# Redesigning a nanobody against a LytTR family protein

The target is a LytTR family DNA-binding domain-containing protein from Bacilli.

Target sequence: MQDEIINNLKYCYDSIIKQKKYAKSLFKFSVNSTTYFIDINDILFIESSHIPHLLTLATVDSKYNFYGKISDIDKDYENLYKISRSCLVNPQNIKKIEFNKREIYLKENFVKKFSLSKSKFLKAYQP

Starting nanobody, numbered sequentially rather than by an antibody scheme: EVQLVESGGGLVRAGGSLRLSCAASLRLSSSSDYVVGWFRQDPGKEREFVAAIYWEGGGPSYPDSVKGRFTISKDNARNAVYLQMNNLKPEDTAVYYCAVFFLVLVSRDQADYWGQGTQVTVSS

All structures and binding effects here are computed predictions, not measurements.

## 1. Positions 104, 106 and 111

The first variant changes Val104 to Gly, Val106 to Pro and Ala111 to Phe in the binder's CDR3. It ranks better than the start and becomes the best design so far.

Gly104 gives up valine's packing against target Val31 and Tyr36 but keeps the backbone hydrogen bond with target Asn65. Pro106, which has no amide hydrogen, trades a backbone bond with target Lys63 for packing against Tyr64. Where alanine made no lasting contact, Phe111 reaches target Thr56, Lys63 and Asn65. The new packing may outweigh the losses, though no single change can be credited.

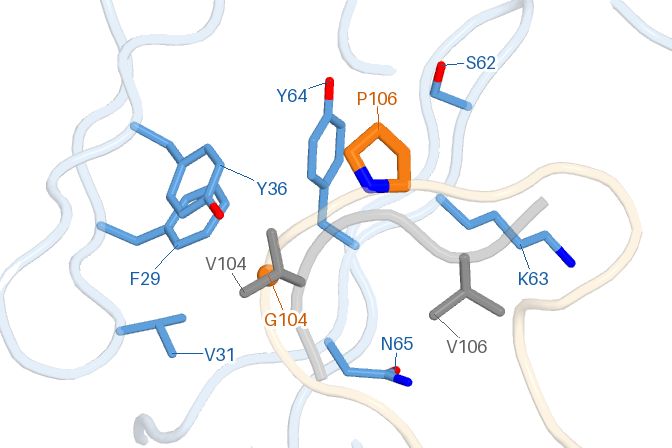
Val104 to Gly and Val106 to Pro, with old side chains in gray, new in orange, and target residues including Tyr36, Tyr64 and Asn65 in blue. Here and below, any dashes link polar atoms that lie close in one sampled model; some don't hold up in repeat predictions, and the text doesn't count them.

## 2. Positions 52 and 111

Ala52 to Gly in CDR2, with Phe111 to Leu, ranks far worse than the best design so far. Ala52 lay against target Ile51, and Phe111 against target Thr56, Lys63 and Asn65. Both changes remove nonpolar surface, a plausible cost, but the variant cannot be placed reliably, so its contacts are unknown.

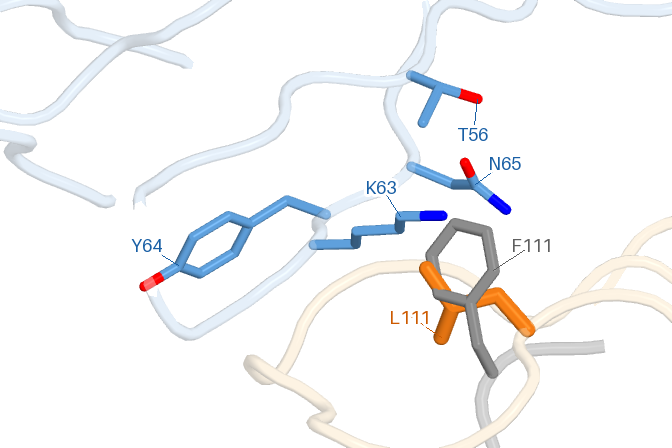
Phe111 to Leu beside target Thr56, Lys63, Tyr64 and Asn65.

## 3. Positions 33 and 54

For Asp33 to Arg in CDR1 and Tyr54 to Ile in CDR2, the predicted effect is strongly negative. Asp33 touched target Val31 and hydrogen-bonded to Asn32. Tyr54 met target Ile51 and Tyr67 and bonded to the Pro52 backbone. No dependable complex emerges, and either the long, positive arginine or the missing tyrosine could be responsible.

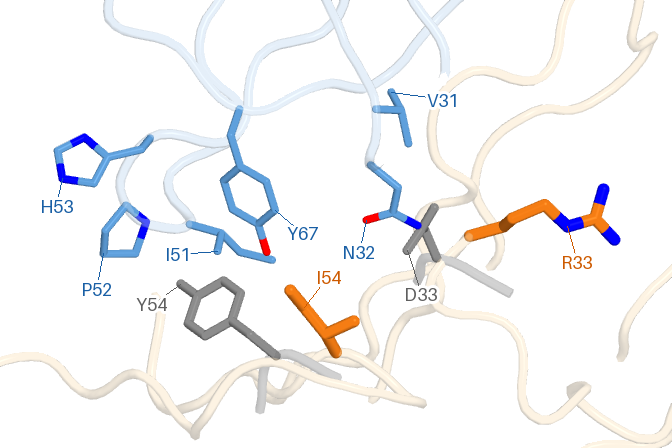
Tyr54 to Ile and Asp33 to Arg near target Asn32, Ile51 and Tyr67.

## 4. Positions 33 and 104

This variant combines Asp33 to Gln with Gly104 to Val and ranks far worse. Its placement is too uncertain to show whether the bonds to target Asn32 and Asn65 survive. Valine fitted at 104 in the starting design, so any difficulty it causes may depend on the altered loop around it.

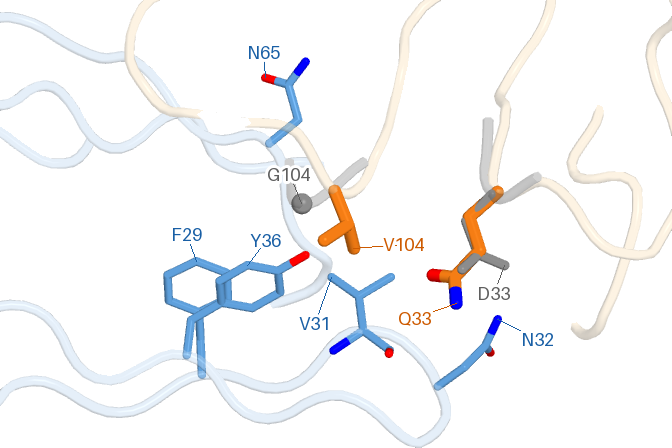
Gly104 to Val and Asp33 to Gln, overlaid on the earlier design's pose near target Asn32, Tyr36 and Asn65.

## 5. Positions 33, 54 and 103

Together, Asp33 to Gly, Tyr54 to Phe and Leu103 to Ile have a large negative predicted effect. The first two remove groups able to hydrogen-bond with target Asn32 and Pro52. The third reshapes a CDR3 side chain that nestled among target Val31, Leu54, Asn65 and Tyr67. Without a trustworthy bound structure, the cause stays open.

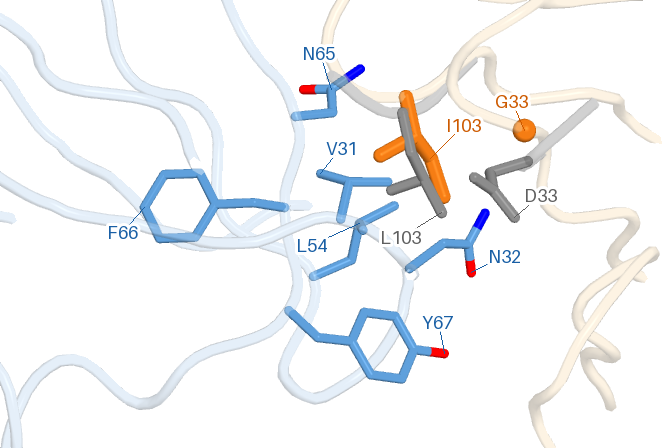
Leu103 to Ile and Asp33 to Gly beside target Val31, Asn32, Leu54 and Tyr67.

## 6. Positions 35 and 102

With Val35 to Tyr in CDR1 and Phe102 to Asn in CDR3, the design ranks far worse. Val35 sat against target Ile51 and Tyr67, while Phe102 bonded through its backbone to target Asn65. Tyrosine may be too bulky for valine's space, but the model settles on no clear arrangement that could confirm this.

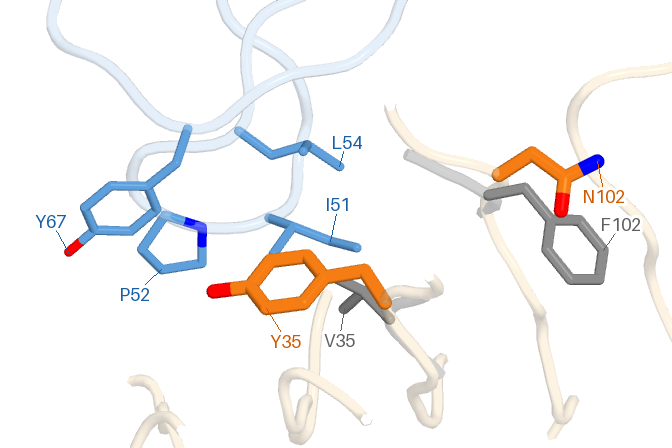
Val35 to Tyr and Phe102 to Asn with target Ile51, Pro52, Leu54 and Tyr67.

## 7. Positions 33 and 54

Changing Asp33 to Asn and Tyr54 to Trp gives a variant that ranks worse. Asn33 preserves the contacts with target Val31 and Asn32. Trp54 stays against target Ile51 but loses Tyr67 and the bond to Pro52. Binder Leu103 also leaves target Tyr67, and binder Leu105 loses a backbone bond to target Tyr36. These losses, or the missing charge at 33, could explain the decline.

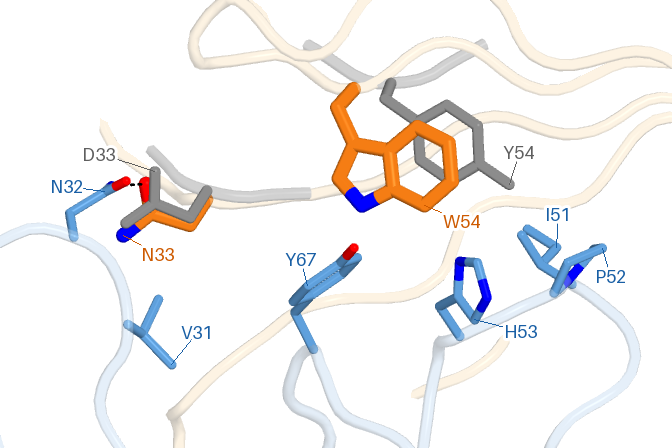
Tyr54 to Trp and Asp33 to Asn near target Asn32, Ile51, Pro52 and Tyr67.

## 8. Positions 33, 37 and 104

Asp33 to Asn, Gly37 to Phe and Gly104 to Val give a strongly negative predicted effect. Gly37, in CDR1, had no persistent target contact, while the other two positions bonded to target Asn32 and Asn65. Replacing both glycines may crowd the binder's loops, although no reliable complex is available to show it.

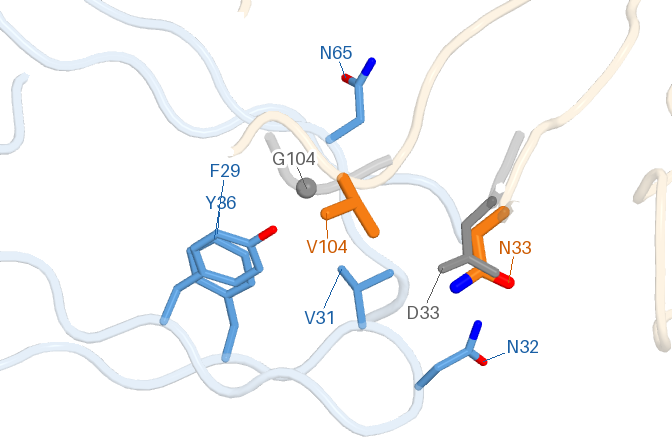
Gly104 to Val and Asp33 to Asn, superimposed on the earlier design's pose beside target Val31, Asn32 and Asn65.

## 9. Positions 54, 102 and 112

The variant carrying Tyr54 to Phe, Phe102 to Pro and Asp112 to Leu ranks worse. Tyr54 bonded to target Pro52, and in CDR3 both Asp112 and the Phe102 backbone bonded to target Asn65. Each change reduces hydrogen-bonding capacity, a possible explanation, but the new interface is unresolved.

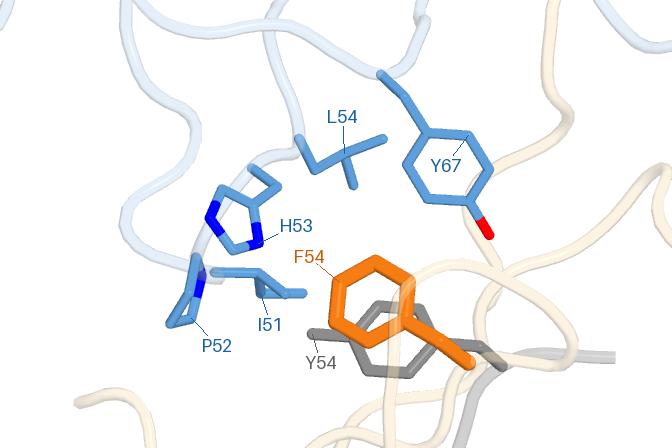
Tyr54 to Phe beside target Ile51, Pro52 and Tyr67.

## 10. Positions 28 and 105

For Leu28 to Thr in CDR1 and Leu105 to Gly in CDR3, the predicted effect is positive. Both join the changes from variant 1 in the best design so far.

Neither residue at 28 holds a target contact. Position 105 loses its backbone bond to target Tyr36 and now only grazes the surface, and binder Leu103 leaves target Leu54. However, binder Ser107 gains a backbone bond with target Lys63. Glycine's flexibility may help CDR3 lie along this strand, though Thr28 could also contribute.

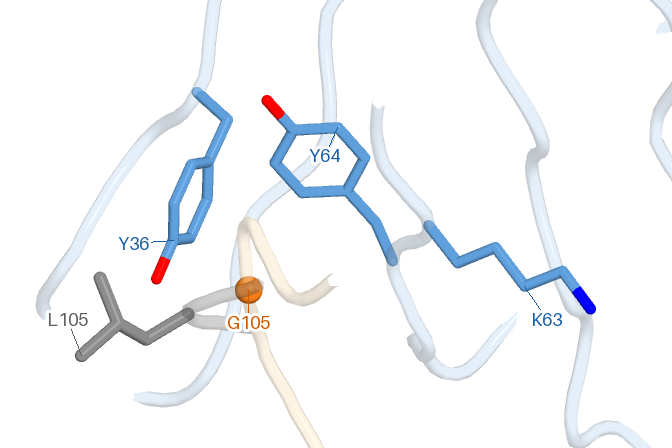
Leu105 to Gly near target Tyr36, Lys63 and Tyr64.

## 11. Positions 61 and 106

Ser61 to Asp in CDR2, with Pro106 to Lys, ranks about the same and is not carried forward. Binder position 61 stays at the fringe near target Pro52. Lys106 exchanges packing against target Tyr64 for a backbone bond with Lys63, which binder Ser107 loses. Binder Arg108 picks up target Val60, Ser62 and Lys63. The gains and losses appear to cancel.

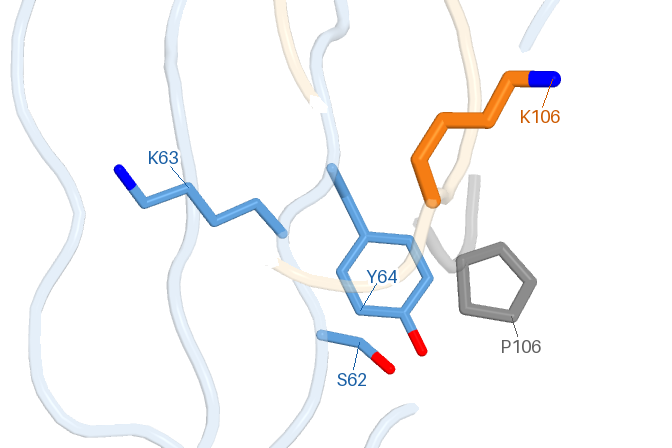
Pro106 to Lys alongside target Ser62, Lys63 and Tyr64.

## 12. Positions 37 and 104

After Gly37 to Ser and Gly104 to Ser, the design ranks far worse. Ser37 presses against target Ile51, which glycine only brushed, and Ser104 keeps the backbone bond with target Asn65. Elsewhere, binder Ala52 loses target Ile51 and binder Phe111 loses target Tyr64. Even small side chains at one or both sites may displace other packing.

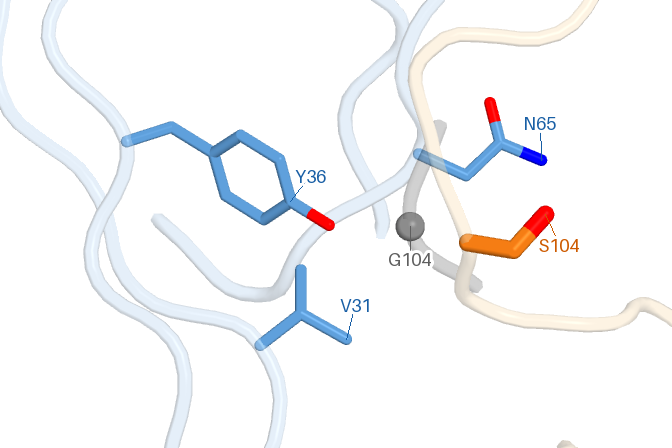
Gly104 to Ser among target Val31, Tyr36 and Asn65.

## 13. Positions 105 and 107

Pairing Gly105 to Leu with Ser107 to Leu has a large negative predicted effect. Both leucines merely skim the target. The backbone bond from 107 to target Lys63 disappears, as does binder Phe111's contact with target Tyr64. The added bulk seems to disturb strand pairing without supplying useful packing.

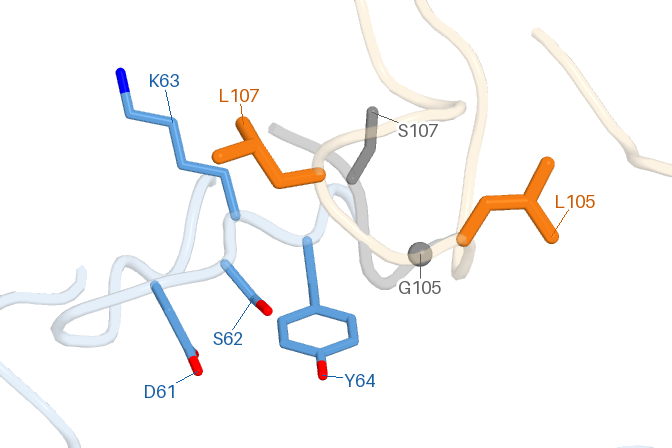
Ser107 to Leu and Gly105 to Leu along target Asp61 through Tyr64.

## 14. Positions 33, 101 and 102

This variant introduces Asp33 to Ser, Phe101 to Pro and Phe102 to Trp, and ranks far worse. Ser33 loses the bond to target Asn32. Phe101 covered target His50, Ile51 and Leu54, whereas proline reaches only Leu54. Trp102 keeps its backbone bond to target Asn65, but binder Phe111 shifts from target Lys63 and Tyr64 to Leu54. Both polar and aromatic losses probably matter.

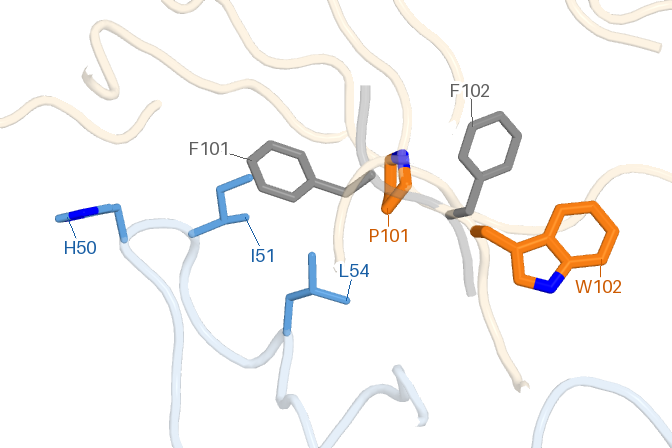
Phe101 to Pro and Phe102 to Trp with target His50, Ile51 and Leu54.

## 15. Positions 33, 37 and 103

With Asp33 to Leu, Gly37 to Ile and Leu103 to Lys, the predicted effect is sharply negative. Leucine cannot replace the side-chain bond to target Asn32, isoleucine adds bulk near target Ile51, and lysine brings charge where Leu103 lay against target Asn65 and Tyr67. Any of these could hurt, and the model offers no credible placement to distinguish them.

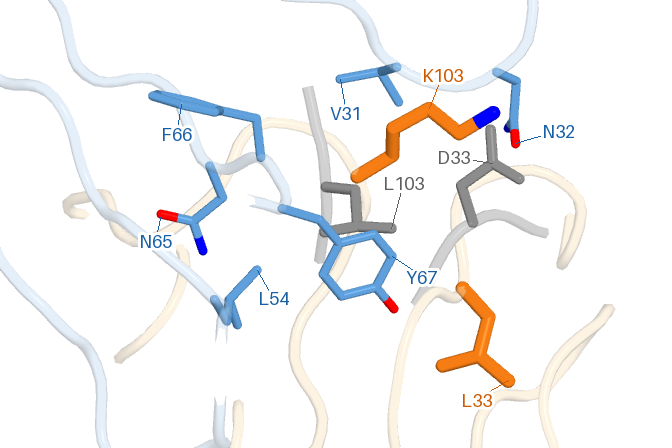
Leu103 to Lys and Asp33 to Leu, laid onto the earlier design's pose near target Asn32, Asn65 and Tyr67.

## 16. Positions 54 and 59

Tyr54 to Trp with Gly59 to Lys, both in CDR2, ranks better and becomes the best design so far. Tyr54 was now packing only against target Tyr67, while the larger tryptophan spans target His53, Leu54 and Tyr67. Position 59 has no stable target contact before or after.

Broader aromatic packing is the likelier cause, but it is not isolated. Tryptophan lost target Tyr67 in variant 7, alongside Asn33 and an earlier CDR3, so its value appears to depend on context.

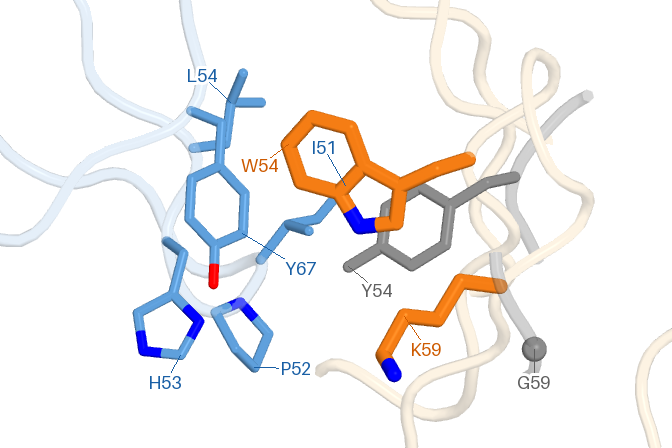
Tyr54 to Trp and Gly59 to Lys with target His53, Leu54 and Tyr67.

## The resulting design

Variant 16 is the overall best and ranks far better than the start, with a confidently predicted interface. It carries Leu28 to Thr, Tyr54 to Trp, Gly59 to Lys, Val104 to Gly, Leu105 to Gly, Val106 to Pro and Ala111 to Phe.

Final sequence: EVQLVESGGGLVRAGGSLRLSCAASLRTSSSSDYVVGWFRQDPGKEREFVAAIWWEGGKPSYPDSVKGRFTISKDNARNAVYLQMNNLKPEDTAVYYCAVFFLGGPSRDQFDYWGQGTQVTVSS

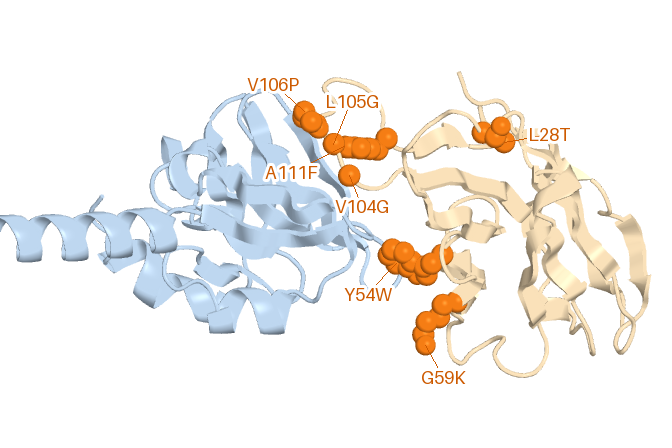
The final complex, with the target in pale blue, the binder in pale orange and side chains that differ from the start as orange spheres.

## What this target wants from a binder

The predictions favor a CDR3 that hydrogen-bonds to the target strand at Lys63 and Asn65 through the backbone of binder positions 102, 104 and 107. Glycine at 104 and 105 appears to suit that path, with nonpolar Leu103, Pro106 and Phe111 packing alongside. Position 106 also tolerates lysine in the combination tried.

They also favor hydrophobic cover over target His50 through Leu54 and Tyr67. The binder supplies it with aromatic Phe39 and Phe49 from the framework, Trp54 and Phe101 from the loops, and small Val35 and Ala52. Binder Asp33 adds a short polar link to target Asn32.

The predictions argue against replacing Asp33, adding side chains at 37 or 104, or giving up the aromatic rings at 101 and 111. Each of these was tried only alongside other changes, so they are patterns rather than isolated effects.